A glutamate partway along a helix sits at the heart of this site on a bacterial HIT family protein. The nanobody is modelled against that helix and a neighbouring strand. All structures and binding outcomes here are computed, reflecting predicted interface quality with no experiment behind them.

Target: MPSDCPFCSPEPGRVLRAAERALALRDAFPLSEGHTLVVPVRHAGSLFDLSEEERADVWALVAEVRNGLAGELEPDGFTIGVNDGEAAGQTVSHTHVHVIPRWSGDVPDPAGGIRHVIPGRARYWERG

Starting nanobody: EVQLVESGGGVVQPGGSLRLSCAASGFTFGNAPMSWVRQAPGKGPEWVSSISSSGSIILYADSVKGRFTISRDNSKNTLYLQMNSLRPEDTALYYCAKESFLTNEIDYSSQGTLVTVSS

Co-folded model of the target and the binder:
């Protein structure tokens, strides 16, 4: 049991929902209201190290989080994603799926979405 | 406004079955986790079962596990509780509830339908 993992023994107040093999946690540094992390209960470095049952619980809980946030916060959209590996910016070795509510106007240029992870490369329609 | 209207209660002998229904309106049913709660005479409320918005995550209280089945039909905005092998201790006012995702508390509940299990 890694002693410094924030997701292995989360504070009770951070837990929004639990499934048998997955937890939904409030993000400690939210990008937007309701920003939620979905993590396996077991410490695993990648979603792709999970069993079929663990992955099913994780994605079922992602759906529950997205639907619950939609019903209560009424965002205009969601950004949902995983940083898998250090090269993709994973900084906590316990794998986690981000569910980030989005509102119109929260950034000046949202078009391209996840493509903004490489600066300057999101606007493929500009061919430049 | 949120409305939850339950039906299906009544009097049944031990070992019998009943099916409760809860019709929902005033919110996007498919976005909300739902639960059944019961309150026996002279006692506090007891959580019975919860079901996630899609129906993929289901939990039961130990006292009803194996005998009760929660389900939902999002196309009909309806929550169900199938109660089999009923016992006298299942006698209670049963109500359905919409849960708040953010607080883990009940936002809204129905008025309740009485289930009486007696010889």
């Amino acid at each position: 049991m890694p002693s410094d993992c924030p997701f292995c023994s989360p504070e009770p107040g951070r837990v929004l929902r639990a499934a048998e093999r997955a937890l939904a946690l409030r993000d400690a540094f939210p990008l937007s209201e309701g920003h939620t992390l979905v993590v396996p209960v077991r410490h695993a470095g990648s979603l792709f190290d999970l069993s079929e049952e663990e992955r099913a619980d994780v994605w079922a809980l992602v759906a529950e989080v997205r639907n619950g946030l939609a019903g209560e916060l009424e965002p205009d959209g969601f950004t949902i994603g995983v940083n898998d590996g250090e090269a993709a910016g994973q900084t906590v070795s316990h794998t986690h799926v981000h569910v980030i509510p989005r509102w119109s106007g929260d950034v000046p240029d949202p078009a391209g979405g996840i493509r903004h992870v490489i600066p300057g490369r999101a606007r493929y329609w500009e061919r430049g | 406004e949120v409305q939850l209207v339950e039906s299906g209660g009544g009097v049944v002998q031990p070992g019998g079955s009943l099916r409760l229904s809860c019709a929902a309106s005033g919110f996007t049913f498919g976005n909300a986790p739902m639960s059944w709660v019961r309150q026996a005479p002279g006692k506090g409320p007891e959580w019975v079962s919860s079901i996630s918005s899609s129906g993929s995550i289901i939990l039961y209280a130990d006292s009803v596990k194996g005998r009760f089945t929660i389900s939902r039909d999002n196309s009909k905005n309806t929550l169900y509780l199938q109660m089999n092998s009923l016992r006298p201790e299942d006698t209670a006012l049963y109500y359905c509830a919409k849960e708040s995702f953010l607080t883990n508390e009940i936002d809204y509940s129905s008025q309740g339908t009485l289930v009486t299990v007696s010889s």

Numbering runs sequentially along each chain, without an antibody scheme, which makes that glutamate the target's E64. Every mutation is in the nanobody.

## Tryptophan at 104

Changing N to W at position 104 is predicted to weaken binding severely. The asparagine hydrogen-bonds to the target's R17 and the backbone of its L16. Tryptophan yields no reliable model of the complex, perhaps because it is too bulky to lie against this strand.

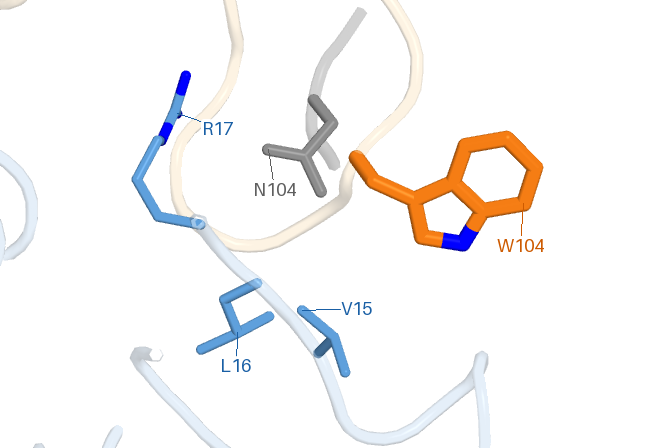
N to W at position 104, with the old side chain gray, the new one orange, and target residues V15, L16 and R17 blue. These views use one predicted model apiece and draw its polar contacts as dashes; the discussion ignores those that don't recur across predictions.

## Arginine at 102

L to R at position 102 is predicted to weaken binding. The leucine rests against target E72 and L73, while backbone hydrogen bonds link it to R26 and E72. The arginine variant cannot be placed with confidence; a long, charged side chain probably suits this packing poorly.

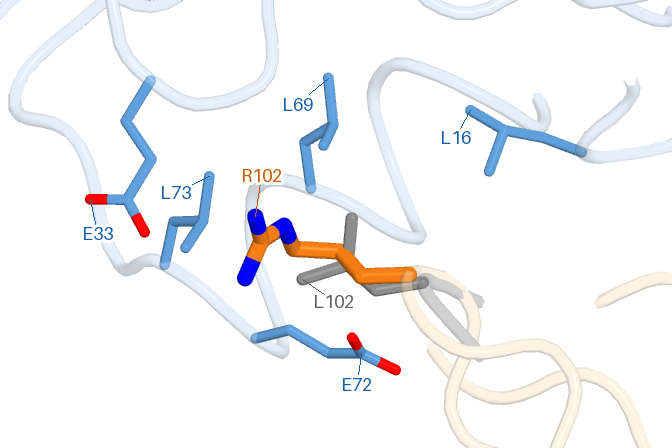
L to R at position 102, near target L16, L69, E72 and L73.

## Tyrosine at 101

With F to Y at position 101, predicted binding weakens. The phenylalanine sits between the target's strand (L16, R17) and helix (E64, V65, G68, L69, E72). The variant's pose is uncertain, but an added hydroxyl may be hard to accommodate in this largely nonpolar pocket.

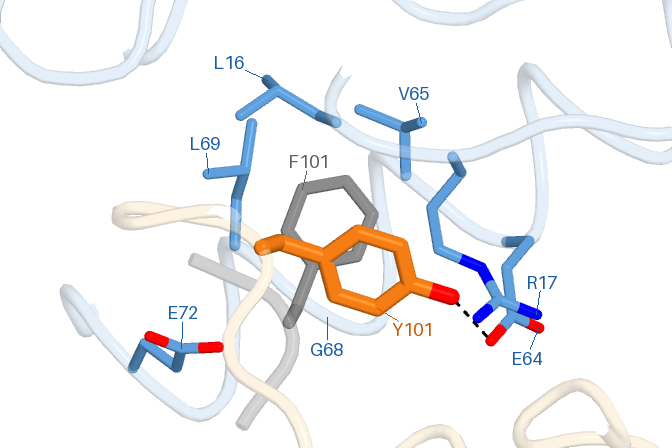
F to Y at position 101, among target L16, R17, V65, G68 and L69.

## Valine at 102

L to V at position 102 is also expected to weaken binding. There is no dependable pose to inspect. Valine is hydrophobic but shorter, so it may fail to reach target L73 as leucine does.

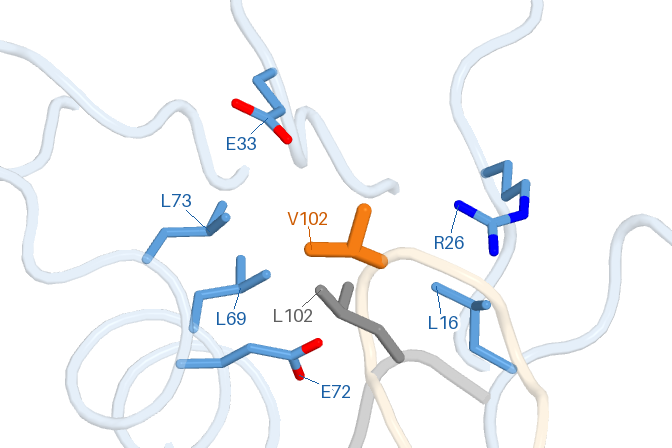
L to V at position 102, near target R26, E72 and L73.

## Leucine at 57, histidine at 104

Together, I to L at position 57 and N to H at position 104 are predicted to strengthen binding. Residue 57 shifts from target A60 and L61 to A19. Histidine keeps the asparagine's hydrogen bonds and adds packing against target R17, and the nanobody's L102 now touches target L16. This variant alone cannot apportion the credit. With both mutations, it becomes the best design so far.

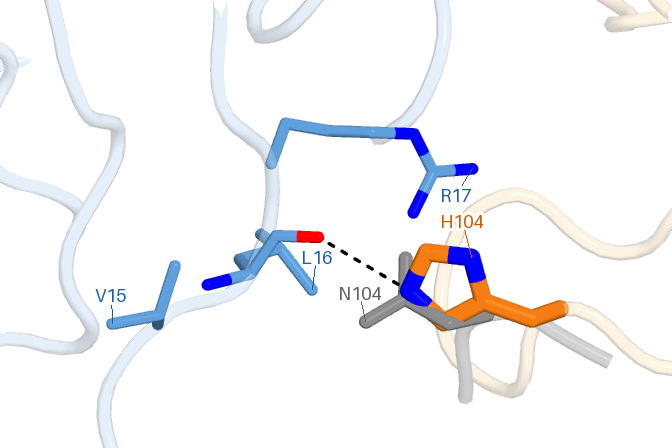
N to H at position 104, beside target V15, L16 and R17.

## Asparagine at 104

Reverting H to N at position 104, with L57 retained, is predicted to weaken binding. The hydrogen bond to target R17 survives, but the packing there and the bond to the L16 backbone go, as does the contact between nanobody L102 and target L16. Histidine, offering both a flat ring and hydrogen bonding, appears useful in this background and stays.

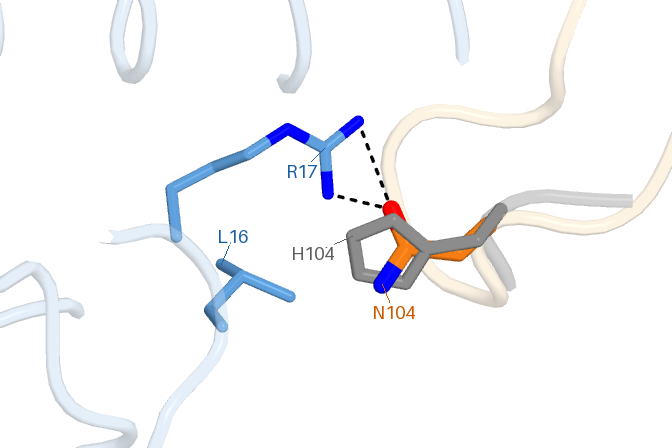
H to N at position 104, beside target L16 and R17.

## Aspartates at 31 and 104

Pairing N to D at position 31 with H to D at position 104 sharply weakens predicted binding. Beforehand, N31 lies against target N67 and G71 and H104 holds the strand; afterwards, no convincing complex emerges. Extra negative charge near the target's glutamates could be responsible, though neither mutation is isolated.

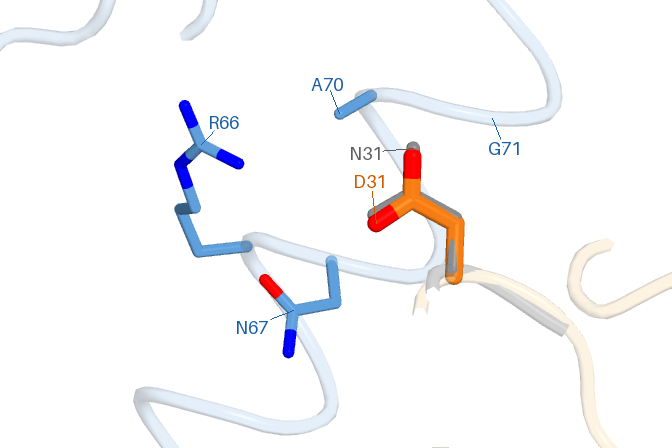
N to D at position 31, near target R66, N67, A70 and G71.

## Threonine at 53, tryptophan at 104

S to T at position 53 with H to W at position 104 is predicted to weaken binding greatly. The serine hydrogen-bonds to the target helix at E64, and the variant has no trustworthy pose for comparison. Tryptophan's earlier result makes it the likelier cause, leaving threonine's effect unknown.

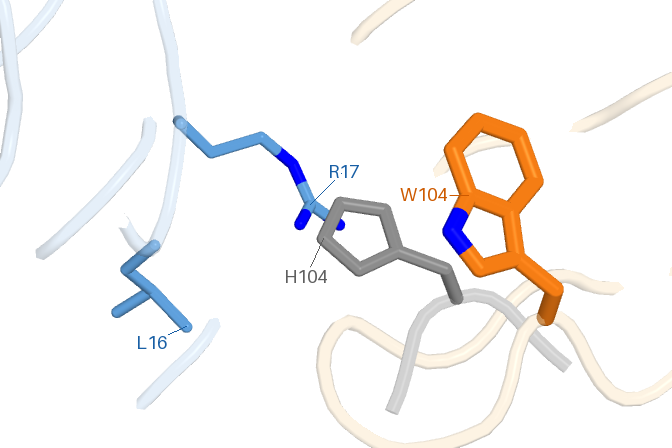
H to W at position 104, laid onto the earlier design's pose, with target L16 and R17.

## Leucine at 54

S to L at position 54 is predicted to strengthen binding substantially. Leucine gives up the serine's side-chain hydrogen bond to target E64, keeps the backbone one, and lies across A63, E64 and N67. New backbone hydrogen bonds join nanobody G55 and S56 to target E64, and nanobody G30 to target N67. The nonpolar side chain seems to seat the whole loop on the helix. This is now the best design so far.

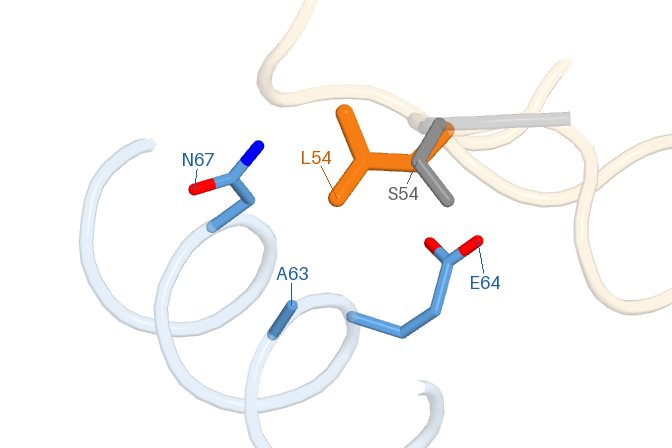
S to L at position 54, with target A63, E64 and N67.

## Asparagine at 102

Predicted binding weakens with L to N at position 102. Asparagine retains the backbone bond to target R26 and contact with E72, but loses L16 and L73. Nanobody F101 gains packing on target E72, apparently too little to compensate. The target's leucines seem to prefer a hydrophobic partner of sufficient reach.

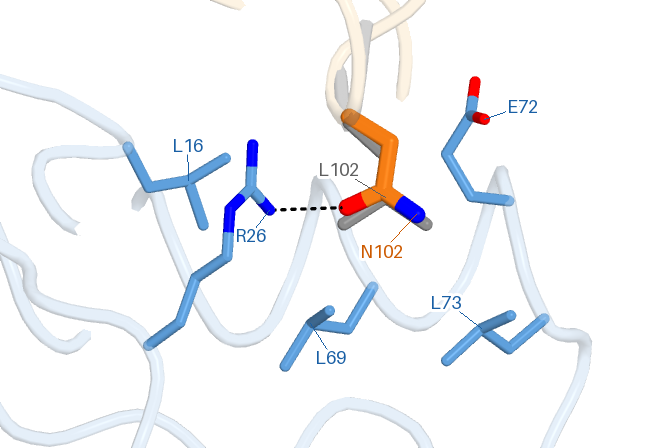
L to N at position 102, near target L16, R26, E72 and L73.

## Asparagine at 100

S to N at position 100 is predicted to strengthen binding. Both residues hydrogen-bond to target E72, but the larger amide also packs against it. That glutamate gains a salt bridge from nanobody K98 and packing from F101, while nanobody L54 loses touch with target N67. Fuller engagement of E72 plausibly explains the gain, and N100 joins the best design so far.

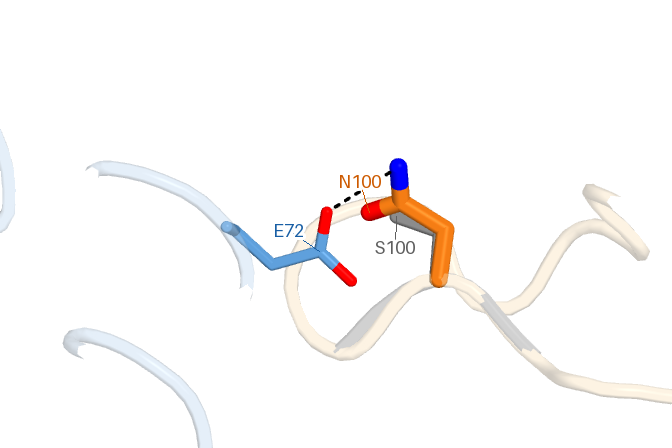
S to N at position 100, beside target E72.

## Asparagine at 104 in a new background

With L54 and N100 present, H to N at position 104 leaves predicted binding about the same. Asparagine again loses the packing on target R17 and the bond to the L16 backbone, although nanobody L102 now keeps its contacts. Histidine may matter less once the rest of the interface is better supported. H104 is retained.

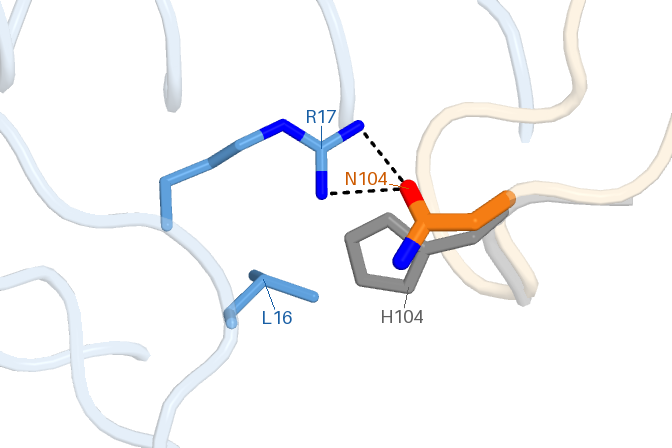
H to N at position 104, with target L16 and R17.

## Methionine at 54, leucine at 101

Combining L to M at position 54 with F to L at position 101 is predicted to weaken binding markedly. L54 covers target A63 and E64, and F101 fills the pocket between strand and helix. The variant cannot be positioned reliably. Leucine may underfill that pocket, but methionine could contribute too.

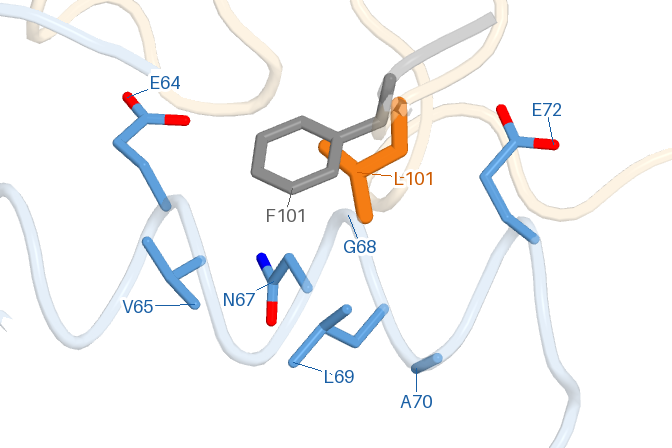
F to L at position 101, laid onto the earlier design's pose, with target V65, G68, L69 and E72.

## Asparagine at 52, tyrosine at 101

S to N at position 52 plus F to Y at position 101 is expected to weaken binding. Residue 52 keeps its contacts with target E64. Tyrosine adds a hydrogen bond to E64 but loses target L69. Nanobody S53 trades its bonds to target E64 for one to N67, and nanobody G30 loses its bond to N67. The result fits tyrosine's earlier showing, although N52 may share responsibility.

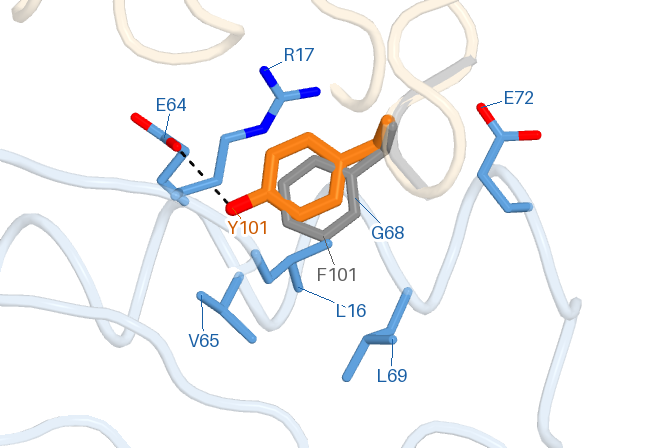
F to Y at position 101, among target L16, R17, E64, L69 and E72.

## Asparagine at 54

L to N at position 54 is predicted to weaken binding drastically. Its backbone bond to target E64 persists, but packing on A63 and E64 disappears, along with the backbone bonds from nanobody G30, G55 and S56. Since asparagine is roughly leucine's shape, nonpolar character is probably what seats this loop.

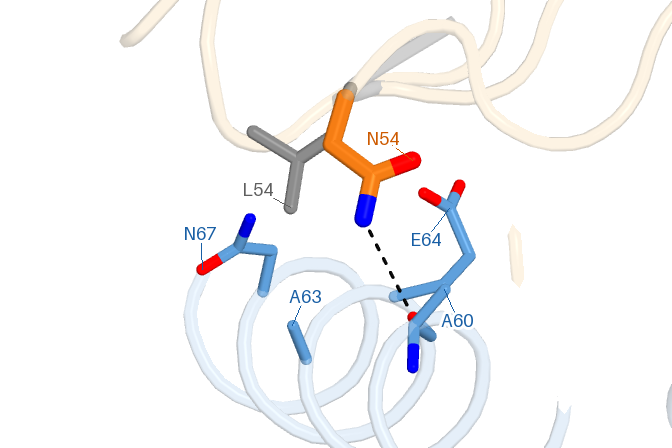
L to N at position 54, near target A60, A63, E64 and N67.

## Isoleucine at 57

L to I at position 57 makes little difference to predicted binding. Isoleucine still touches target A19 but no longer R17, suggesting that the latter contact is dispensable. L57 stays.

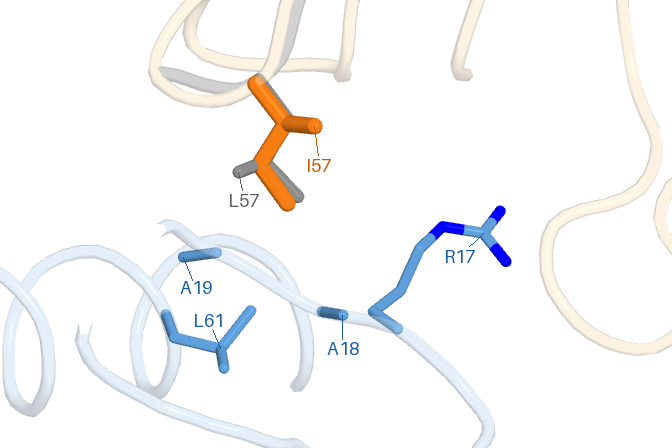
L to I at position 57, near target R17, A18, A19 and L61.

## The resulting design

The best design overall carries L54, L57, N100 and H104, and is predicted to bind far more strongly than the start, with a confidently modelled interface.

Final nanobody: EVQLVESGGGVVQPGGSLRLSCAASGFTFGNAPMSWVRQAPGKGPEWVSSISSLGSLILYADSVKGRFTISRDNSKNTLYLQMNSLRPEDTALYYCAKENFLTHEIDYSSQGTLVTVSS

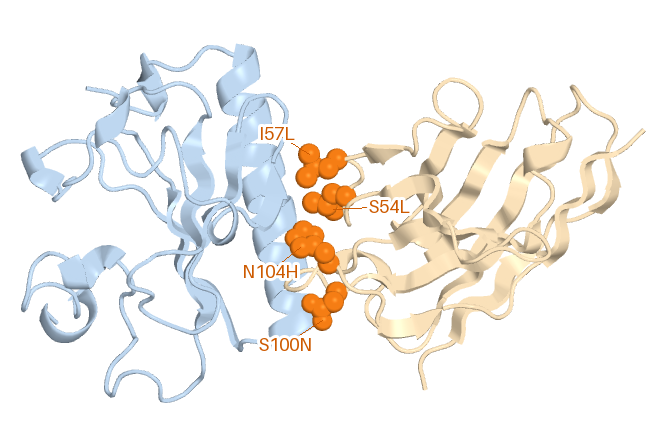
The whole final complex, with the target pale blue, the nanobody pale orange, and side chains that differ from the start as orange spheres.

The predictions favor a binder that puts phenylalanine at 101 between the target's strand and helix, with leucine at 102 against target L16 and L73. On the helix, they favor leucine at 54, within a loop whose serines and backbone hydrogen-bond to target E64, and asparagine at 100 joining K98 at target E72. Position 104 suits a compact hydrogen-bonding residue, with histidine matching or bettering asparagine depending on background, while 57 accepts leucine or isoleucine.

They argue against small polar residues at 54, tyrosine at 101, shorter, polar or charged replacements at 102, and tryptophan at 104. Leucine at 101, methionine at 54 and aspartates at 31 and 104 also deserve caution, though they appear only in paired mutations.